Q: The target is a RidA family protein from the Terrabacteria group: MAVRHVNPEGLHRSPAFSQAVVVEQPAKTIYIGGQNGVDAEGRVVGPTVGEQARQALHNLATILESEGASLANIVHWTIAVVDGHAFDEGFAAFQQMWDPTDPPPAITVHVVAGLGPGFLVEIDAVAAV

The starting nanobody, numbered sequentially and not by an antibody scheme: QVQLVESGGGLVQAGGSLKVSCAASGRTDSIFVMAWFRQAPGKEREFVSGIYYNGLTHYADSVKGRFTISRDNTKNTVSLQMDSLKPEDTAVYYCAAGGFLLLYISYEEGYDYWGQGTQVTVSS

In silico complex, binder last:
């Protein structure tokens, strides 16, 4: 499998994302459904975006581990945050689970009107191994 | 919450140099990017320079080669060294801080925290 992080000259650069990720001949591709800040008992964790983001990332890591993968295998993820809530606390959670020397995945961000009762954040991802 | 305090503004003659600094306090572990914006009288606020947590820098075309942005992670301080100053650099200089989801460094509406500003005046 070959993975390339593409950041063409002439486009904006940020350490938060790659402009594209090219995956050639993966052994498998894992499509992960949206994860909310919900624990194993189905309860919404904490009242803040940061607490919910930590739980959502933990849920992503749990899914990936069950398939012999890790967060480092994510090539694209989508983050939805409810309007009126800053995701600044979520950055600390990402730093704890993400090696900053790894090239970042591609990202799509949505500010949304709502996600469901009590949910402030939802994160889905695509991974390749 | 993050608090930002600018310092170092003042009056300087054209061709001179000045350094402005911005000290961050509070929940500074949430800061992904810090930037300087400026606003001259009667004009819209404009991006000057920014620096990501990993040291990657950006500059507006009007200041490239004359201004240098730097950060001191041990003091949570970002500084803007302004050399070869021109009268058109006269403005209030604002420090701003943004989180991980600020994807475009020059987009002022994406910054969550702002300082009160410091005046820089360049006399001819």
């Amino acid at each position: 499998m070959a993975v390339r992080h593409v950041n063409p000259e002439g486009l904006h650069r940020s350490p938060a994302f790659s402009q594209a990720v090219v995956v050639e001949q993966p052994a498998k591709t894992i499509y992960i459904g949206g994860q909310n800040g919900v624990d194993a008992e189905g309860r919404v964790v904490g009242p803040t975006v940061g607490e919910q983001a930590r739980q959502a990332l933990h849920n992503l890591a749990t899914i990936l581990e069950s398939e012999g993968a890790s967060l480092a295998n994510i090539v694209h993820w989508t983050i939805a945050v409810v309007d009126g809530h800053a995701f600044d606390e979520g950055f600390a959670a990402f730093q704890q689970m993400w090696d900053p020397t790894d090239p970042p995945p591609a990202i799509t961000v949505h500010v949304v009107a709502g996600l469901g009762p009590g949910f402030l954040v939802e994160i889905d991802a695509v991974a390749a191994v | 919450q993050v608090q930002l305090v600018e310092s170092g503004g003042g009056l300087v003659q054209a061709g001179g140099s000045l350094k402005v600094s911005c000290a961050a306090s509070g929940r500074t572990d949430s800061i992904f990017v810090m930037a300087w914006f400026r606003q001259a009288p009667g004009k819209e606020r404009e991006f000057v320079s920014g620096i990501y947590y990993n040291g990657l820098t950006h500059y507006a075309d009007s200041v490239k080669g004359r201004f240098t942005i730097s950060r001191d992670n041990t003091k949570n301080t970002v500084s803007l060294q302004m050399d070869s100053l021109k009268p058109e650099d006269t403005a209030v200089y604002y420090c701003a801080a943004g989180g991980f989801l600020l994807l475009y460094i020059s987009y002022e509406e994406g910054y969550d925290y702002w300082g009160q500003g410091t005046q820089v005046t360049v006399s001819s």

A: Every structure and binding outcome here is a computer prediction, not a measurement.

Q: Claim: the mutant with D29G and Y52S binds better than the starting design, our template. Agree or disagree?

A: Disagree; it is predicted to bind far worse. The binder's Tyr52, in CDR2, hydrogen-bonds to target His12 and rests against Ser14 and Pro15, while Asp29 in CDR1 only grazes the target. The mutant has no reliable docked structure. Serine is probably too short to fill the ring's place, though glycine may also loosen CDR1.

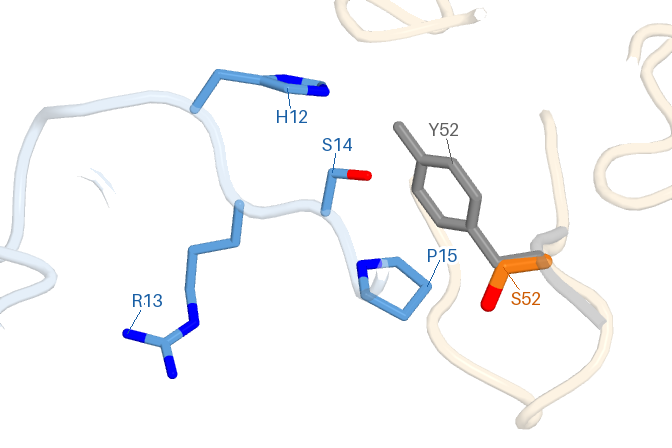
Y52S overlaid on the template's pose near His12, Arg13, Ser14 and Pro15, with the old side chain gray, the new one orange and target residues blue. Throughout, dashed lines are the polar contacts of just the one model drawn; the description keeps to bonds found in a majority of the models.

Q: Do N54L and L56F cost us anything in binding?

A: Yes, the predicted loss is large. In the template's CDR2, Asn54 lies against target Pro15 and Leu56 against target Arg13. The mutant cannot be placed with confidence, so I can only suggest that bulkier, greasier side chains fit this target loop poorly.

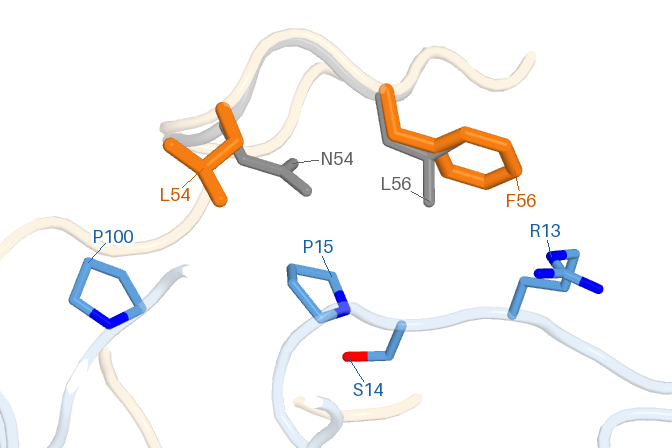
N54L and L56F overlaid on the template's pose, with target Arg13, Ser14 and Pro15.

Q: I'm deciding whether to order the mutant with Y53D and L103G. Does it bind better or worse than the template?

A: Worse; predicted binding drops steeply. The binder's Tyr53 touches target Pro15 and Phe91. Leu103, in CDR3, sits against target Phe17 and Val109, and its backbone hydrogen-bonds to His12. No dependable pose emerges. Glycine removes a hydrophobic side chain and aspartate brings charge to a nonpolar surface, so either could be responsible.

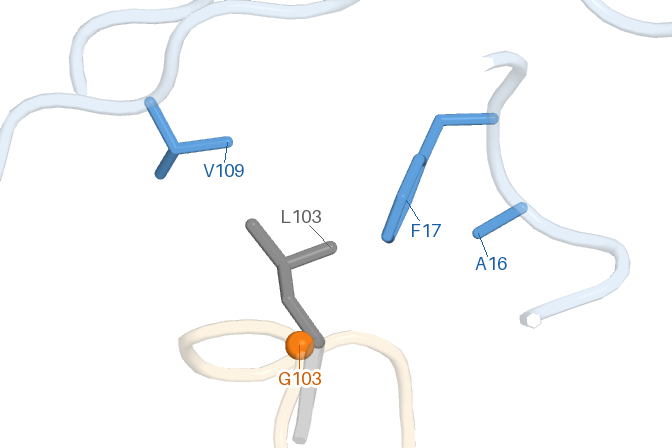
L103G overlaid on the template's pose, with target Ala16, Phe17 and Val109.

Q: Would Y52L and I105V leave the binder binding any differently?

A: Yes, far more weakly in the prediction, with no trustworthy pose. Leucine keeps some bulk at binder position 52 but cannot form the tyrosine's hydrogen bond to target His12. Ile105 in CDR3 also leans on that histidine, and valine is shorter. Both replacements may therefore weaken the hold on the same residue.

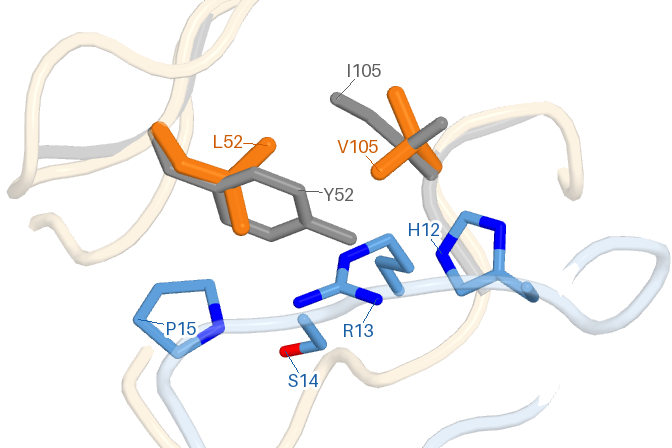
Y52L and I105V overlaid on the template's pose, with target His12 through Pro15.

Q: Up, down or flat: how do Y52E and D112G affect binding?

A: Down, and sharply, by prediction. The binder's Asp112 in CDR3 has no lasting target contact, which points suspicion at Tyr52. Glutamate can accept hydrogen bonds but offers no flat ring to target Ser14 and Pro15. Without a credible pose, an effect of glycine on CDR3 remains possible too.

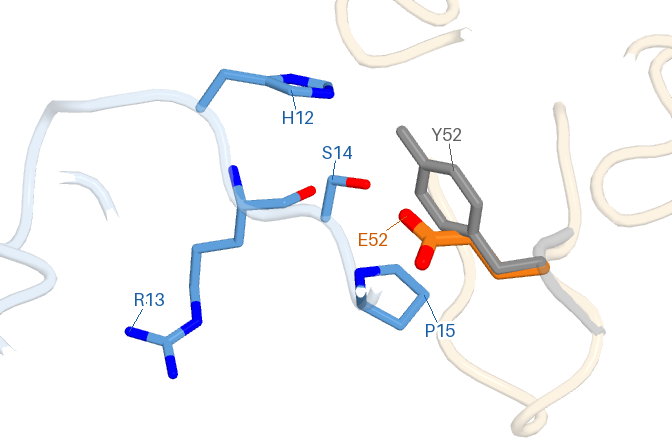
Y52E overlaid on the template's pose, with target His12 through Pro15.

Q: How would binding shift if the binder took on S30F and F100H?

A: It is expected to weaken greatly. The binder's Phe100, in CDR3, nestles among target Ala16, Phe87, Phe91, Phe94 and Ile107, a hydrophobic pocket that probably suits polar histidine badly. Ser30, in CDR1, touches target Asp88, an unpromising neighbour for phenylalanine. The mutant's placement is too uncertain to tell these effects apart.

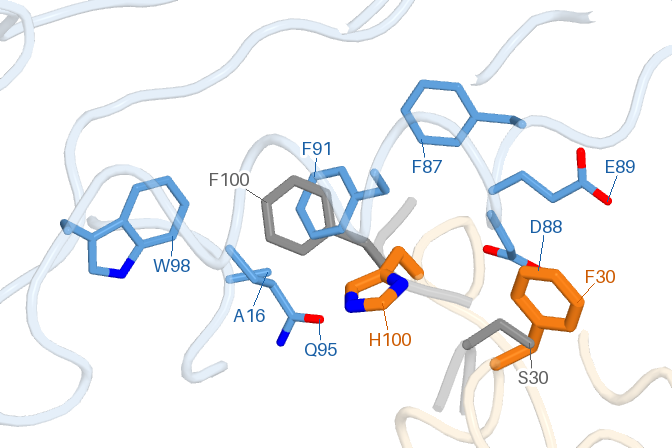
F100H and S30F, with target Ala16, Phe87, Asp88, Glu89 and Phe91.

Q: Claim: the mutant with Y52K and D112T is a better binder than the template. Agree or disagree?

A: Disagree; modelled binding is much worse, and docking is unresolved. Lysine puts a flexible, charged chain where the binder's Tyr52 meets target His12, Ser14 and Pro15. Small, aliphatic, acidic and basic replacements all fare badly here, which suggests the tyrosine matters, although each comes with a second change.

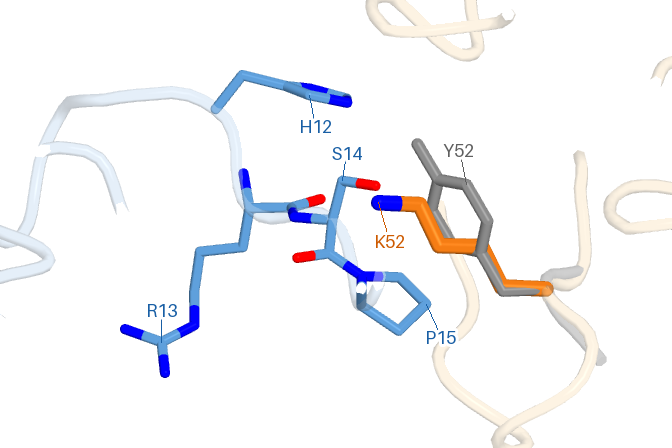
Y52K overlaid on the template's pose, with target His12 through Pro15.

Q: Is there a binding cost to Y53W and L103N?

A: Yes, binding is predicted to fall, though less drastically. Tryptophan keeps an aromatic ring where the binder's Tyr53 meets target Pro15 and Phe91. Asparagine is close to leucine in size but polar, a likely mismatch for target Phe17 and Val109. No firm pose is available to check that.

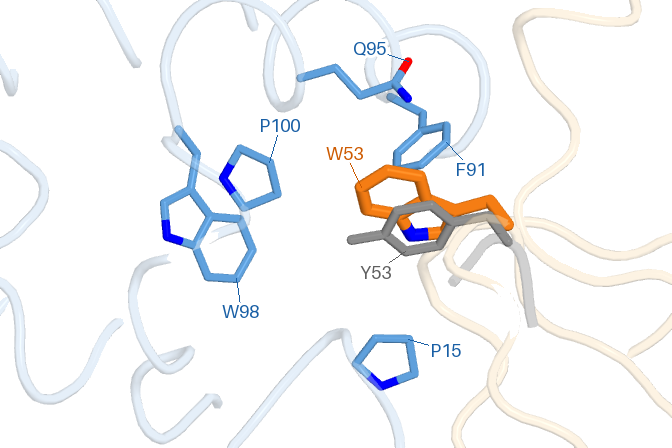
Y53W, with target Pro15, Phe91, Gln95 and Trp98.

Q: Suppose I order the mutant with H58M and Y104S. Is it better or worse than the template?

A: Worse, by a wide predicted margin. The binder's His58 in CDR2 and Tyr104 in CDR3 both press against target His12, and His58 hydrogen-bonds to the backbone of Arg13. Methionine is a poor substitute for that bond, and serine lacks the ring. The mutant finds no convincing pose, perhaps because the grip around His12 loosens.

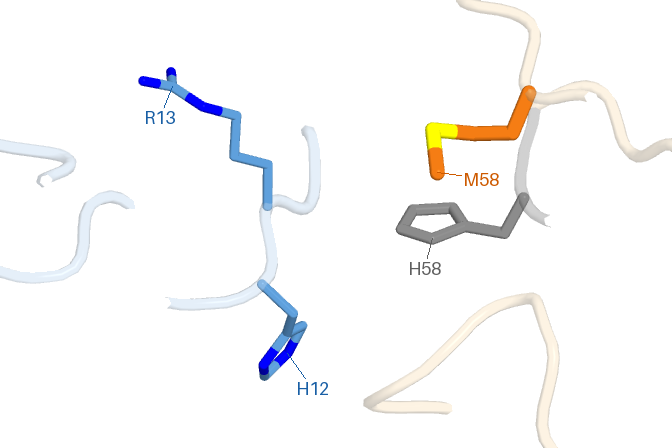
H58M, with target His12 and Arg13.

Q: Would L103Y and E108P make any difference to binding?

A: Yes, it is computed to be weaker. Tyrosine may be too large for the spot that the binder's Leu103 fills beside target Phe17 and Val109. Glu108 makes no regular target contact, but proline could reshape CDR3. With the pose uncertain, neither explanation can be confirmed.

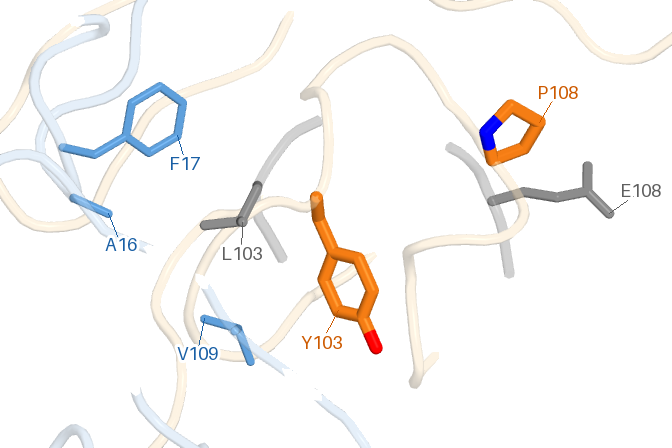
L103Y and E108P, with target Ala16, Phe17 and Val109.

Q: Up, down or flat for Y53I with N54D?

A: Up, in the prediction, and this mutant becomes the template. The binder's Ile53 gives up the tyrosine's contacts with target Pro15 and Phe91 and merely brushes Gln95, while Asp54 stays against Pro15 as asparagine does. Elsewhere, binder Leu56 gains contact with target Ser14, and Leu101 with Ile79. The smaller residue at 53 may let the loops settle more snugly, but the contacts don't show which replacement helps.

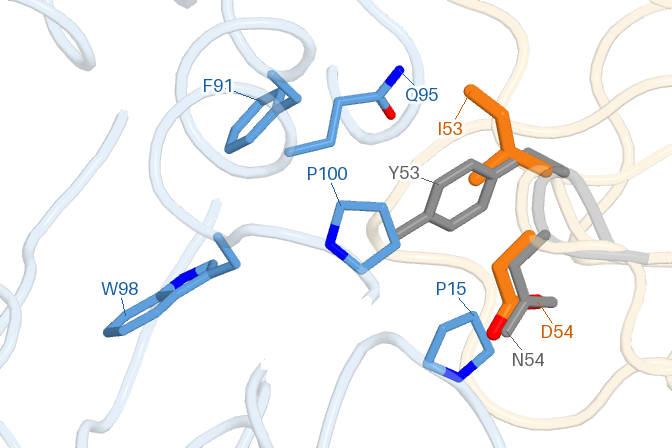
Y53I and N54D, with target Pro15, Phe91, Gln95 and Trp98.

Q: How would binding shift if this template took on I31Y and G98L?

A: It would likely weaken a great deal. The binder's Ile31 in CDR1 only skims target Gln95, and Gly98 in CDR3 has no stable target contact, so lost contacts don't explain it. The mutant has no reliable pose; the added bulk might disturb the binder's own loops.

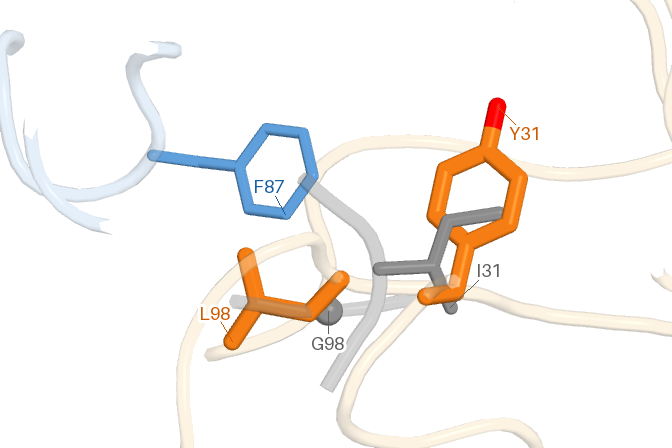
I31Y and G98L overlaid on the template's pose, with target Phe87.

Q: Claim: the mutant with L56I and H58S outdoes the template. Agree or disagree?

A: Disagree; it is predicted to bind far worse and cannot be docked with confidence. The binder's Leu56 lies along target Arg13 and Ser14, and isoleucine branches differently. Serine probably cannot match His58 in reaching target His12 and the Arg13 backbone. Both mutants lacking His58 do badly, though neither changes it alone.

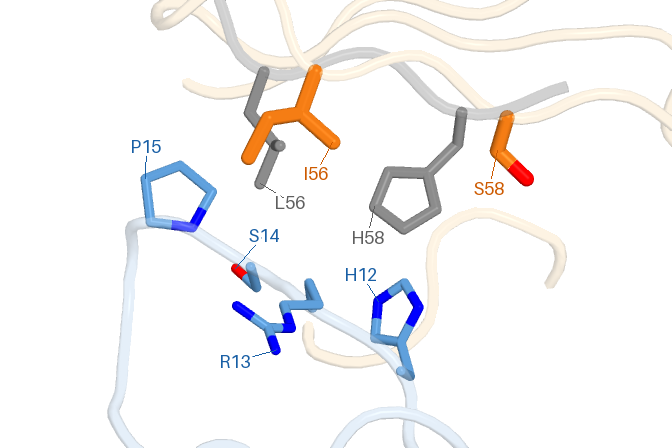
L56I and H58S, with target His12 through Pro15.

Q: Do S30R and L103T cost us any binding?

A: Yes, a great deal is lost in the model. The binder's Ser30 only grazes the target in this template, whereas Arg30 lies against target Asp88 and Glu89. Thr103 keeps the backbone hydrogen bond to His12 and the contact with Phe17 but no longer reaches Val109, and binder Leu101 loses target Ile79. The thinner hydrophobic packing plausibly outweighs anything arginine gains beside the acidic residues.

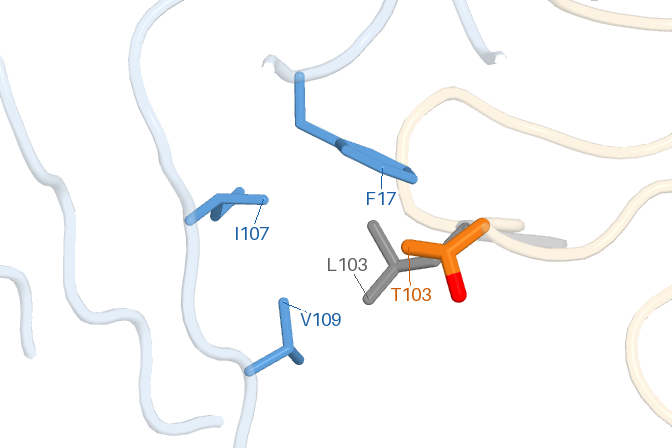
L103T, with target Phe17, Ile107 and Val109.

Q: I'm weighing an order for the mutant with S30D and S106G. Better or worse than the template?

A: Better; predicted binding improves, and this becomes the template, still carrying Y53I and N54D. Where serine makes only glancing contact, the binder's Asp30 sits against target Gly90, forms a backbone-to-backbone hydrogen bond with Phe91 and hydrogen-bonds to the backbone of Ala92. A target helix begins there, and aspartate suits the exposed amides at a helix's start. Binder position 106 has no steady contact before or after, so Asp30 is the likelier cause, though glycine could help CDR3 bend.

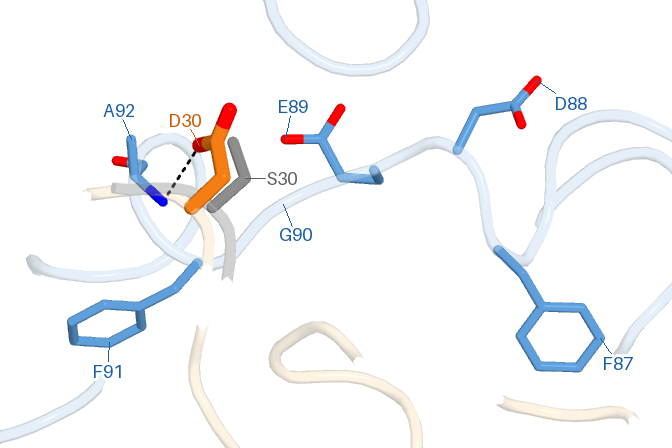
S30D, with target Phe87 through Ala92.

Q: Would L56Q and L103W leave binding any different from this template's?

A: Yes, it is expected to be much weaker, with no dependable pose. Glutamine makes binder position 56 polar where leucine lines target Arg13 and Ser14, and tryptophan may crowd target Phe17 and Val109. Smaller, polar and larger replacements for Leu103 all accompany losses, which suggests a need for a medium-sized hydrophobic side chain.

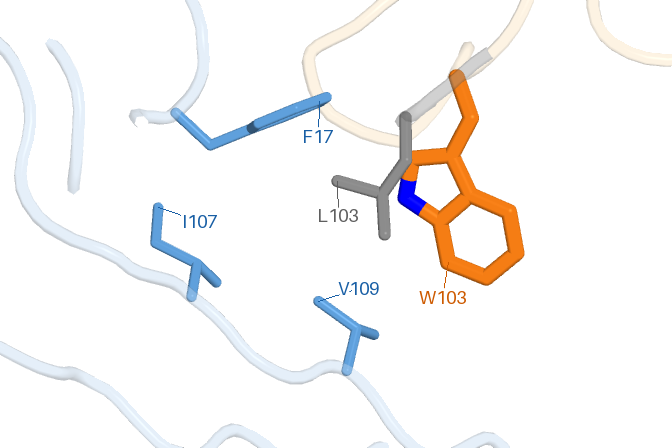
L103W, with target Phe17, Ile107 and Val109.

Q: Up, down or flat: what do F100W and L101F do to binding?

A: Down, with a large predicted drop. In this template, binder Phe100 contacts target Ala16, Trp77, Phe91, Phe94 and Trp98; tryptophan loses Trp77 and Trp98 and picks up Ile107. Phe101 keeps the leucine's contact with Ile79 but trades Phe94 for Phe87 and Val109. Meanwhile binder Asp30 loses its backbone bond to Phe91 and sits near the like-charged Asp88, and binder Phe32 and Ile53 lose target Trp98 and Phe91, respectively. The larger rings seem to push the interface out of register.

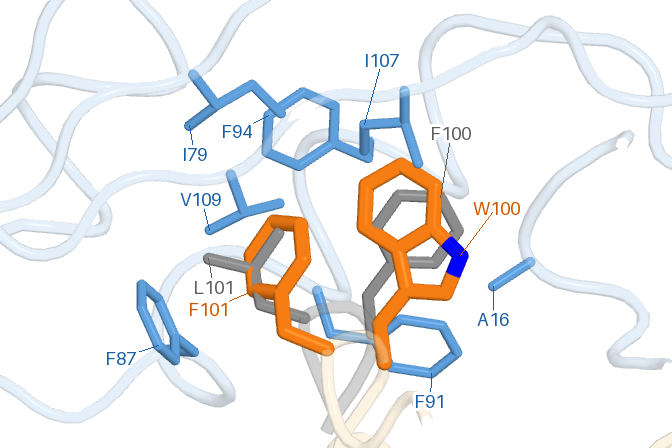
F100W and L101F, with target Ala16, Ile79, Phe87, Phe91, Phe94, Ile107 and Val109.

Q: Which design comes out best overall?

A: The one carrying S30D, Y53I, N54D and S106G. It is predicted to bind far better than the starting design, with moderate confidence in the modelled interface: QVQLVESGGGLVQAGGSLKVSCAASGRTDDIFVMAWFRQAPGKEREFVSGIYIDGLTHYADSVKGRFTISRDNTKNTVSLQMDSLKPEDTAVYYCAAGGFLLLYIGYEEGYDYWGQGTQVTVSS

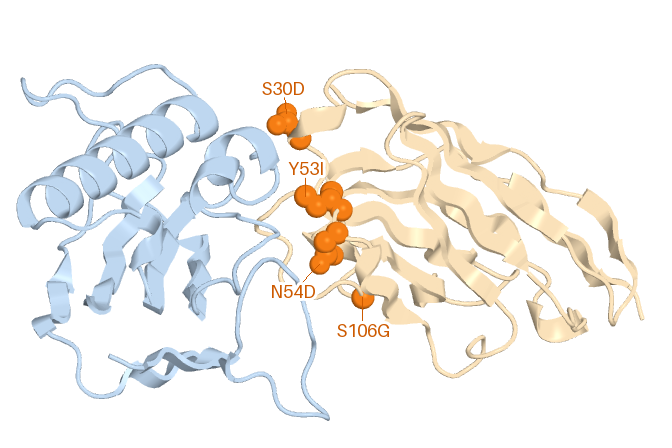
The whole final complex, with the target pale blue, the binder pale orange and side chains that differ from the start as orange spheres.

Q: What does this target want from a binder?

A: The predictions favor a close hold on the target loop from His12 to Pro15. Binder Tyr52 and His58 supply rings that also hydrogen-bond, Leu56 lines the loop, and Tyr104, Ile105 and the Leu103 backbone gather around His12.

They also favor well-fitted hydrophobic side chains: binder Phe100 in the aromatic pocket around target Phe91 and Phe94, Leu101 against Ile79, and Leu103 against Phe17 and Val109. Binder Phe32 and Ile53 cover target Phe91 and Trp98 in the final model, with Asp54 beside Pro15 and Trp98. At position 30, aspartate appears to suit the start of the target helix.

The predictions argue against removing the rings around target His12, making binder positions 100 or 103 polar, or enlarging the hydrophobic CDR3 side chains. Since every mutant pairs its replacements, these single-position preferences remain inferences.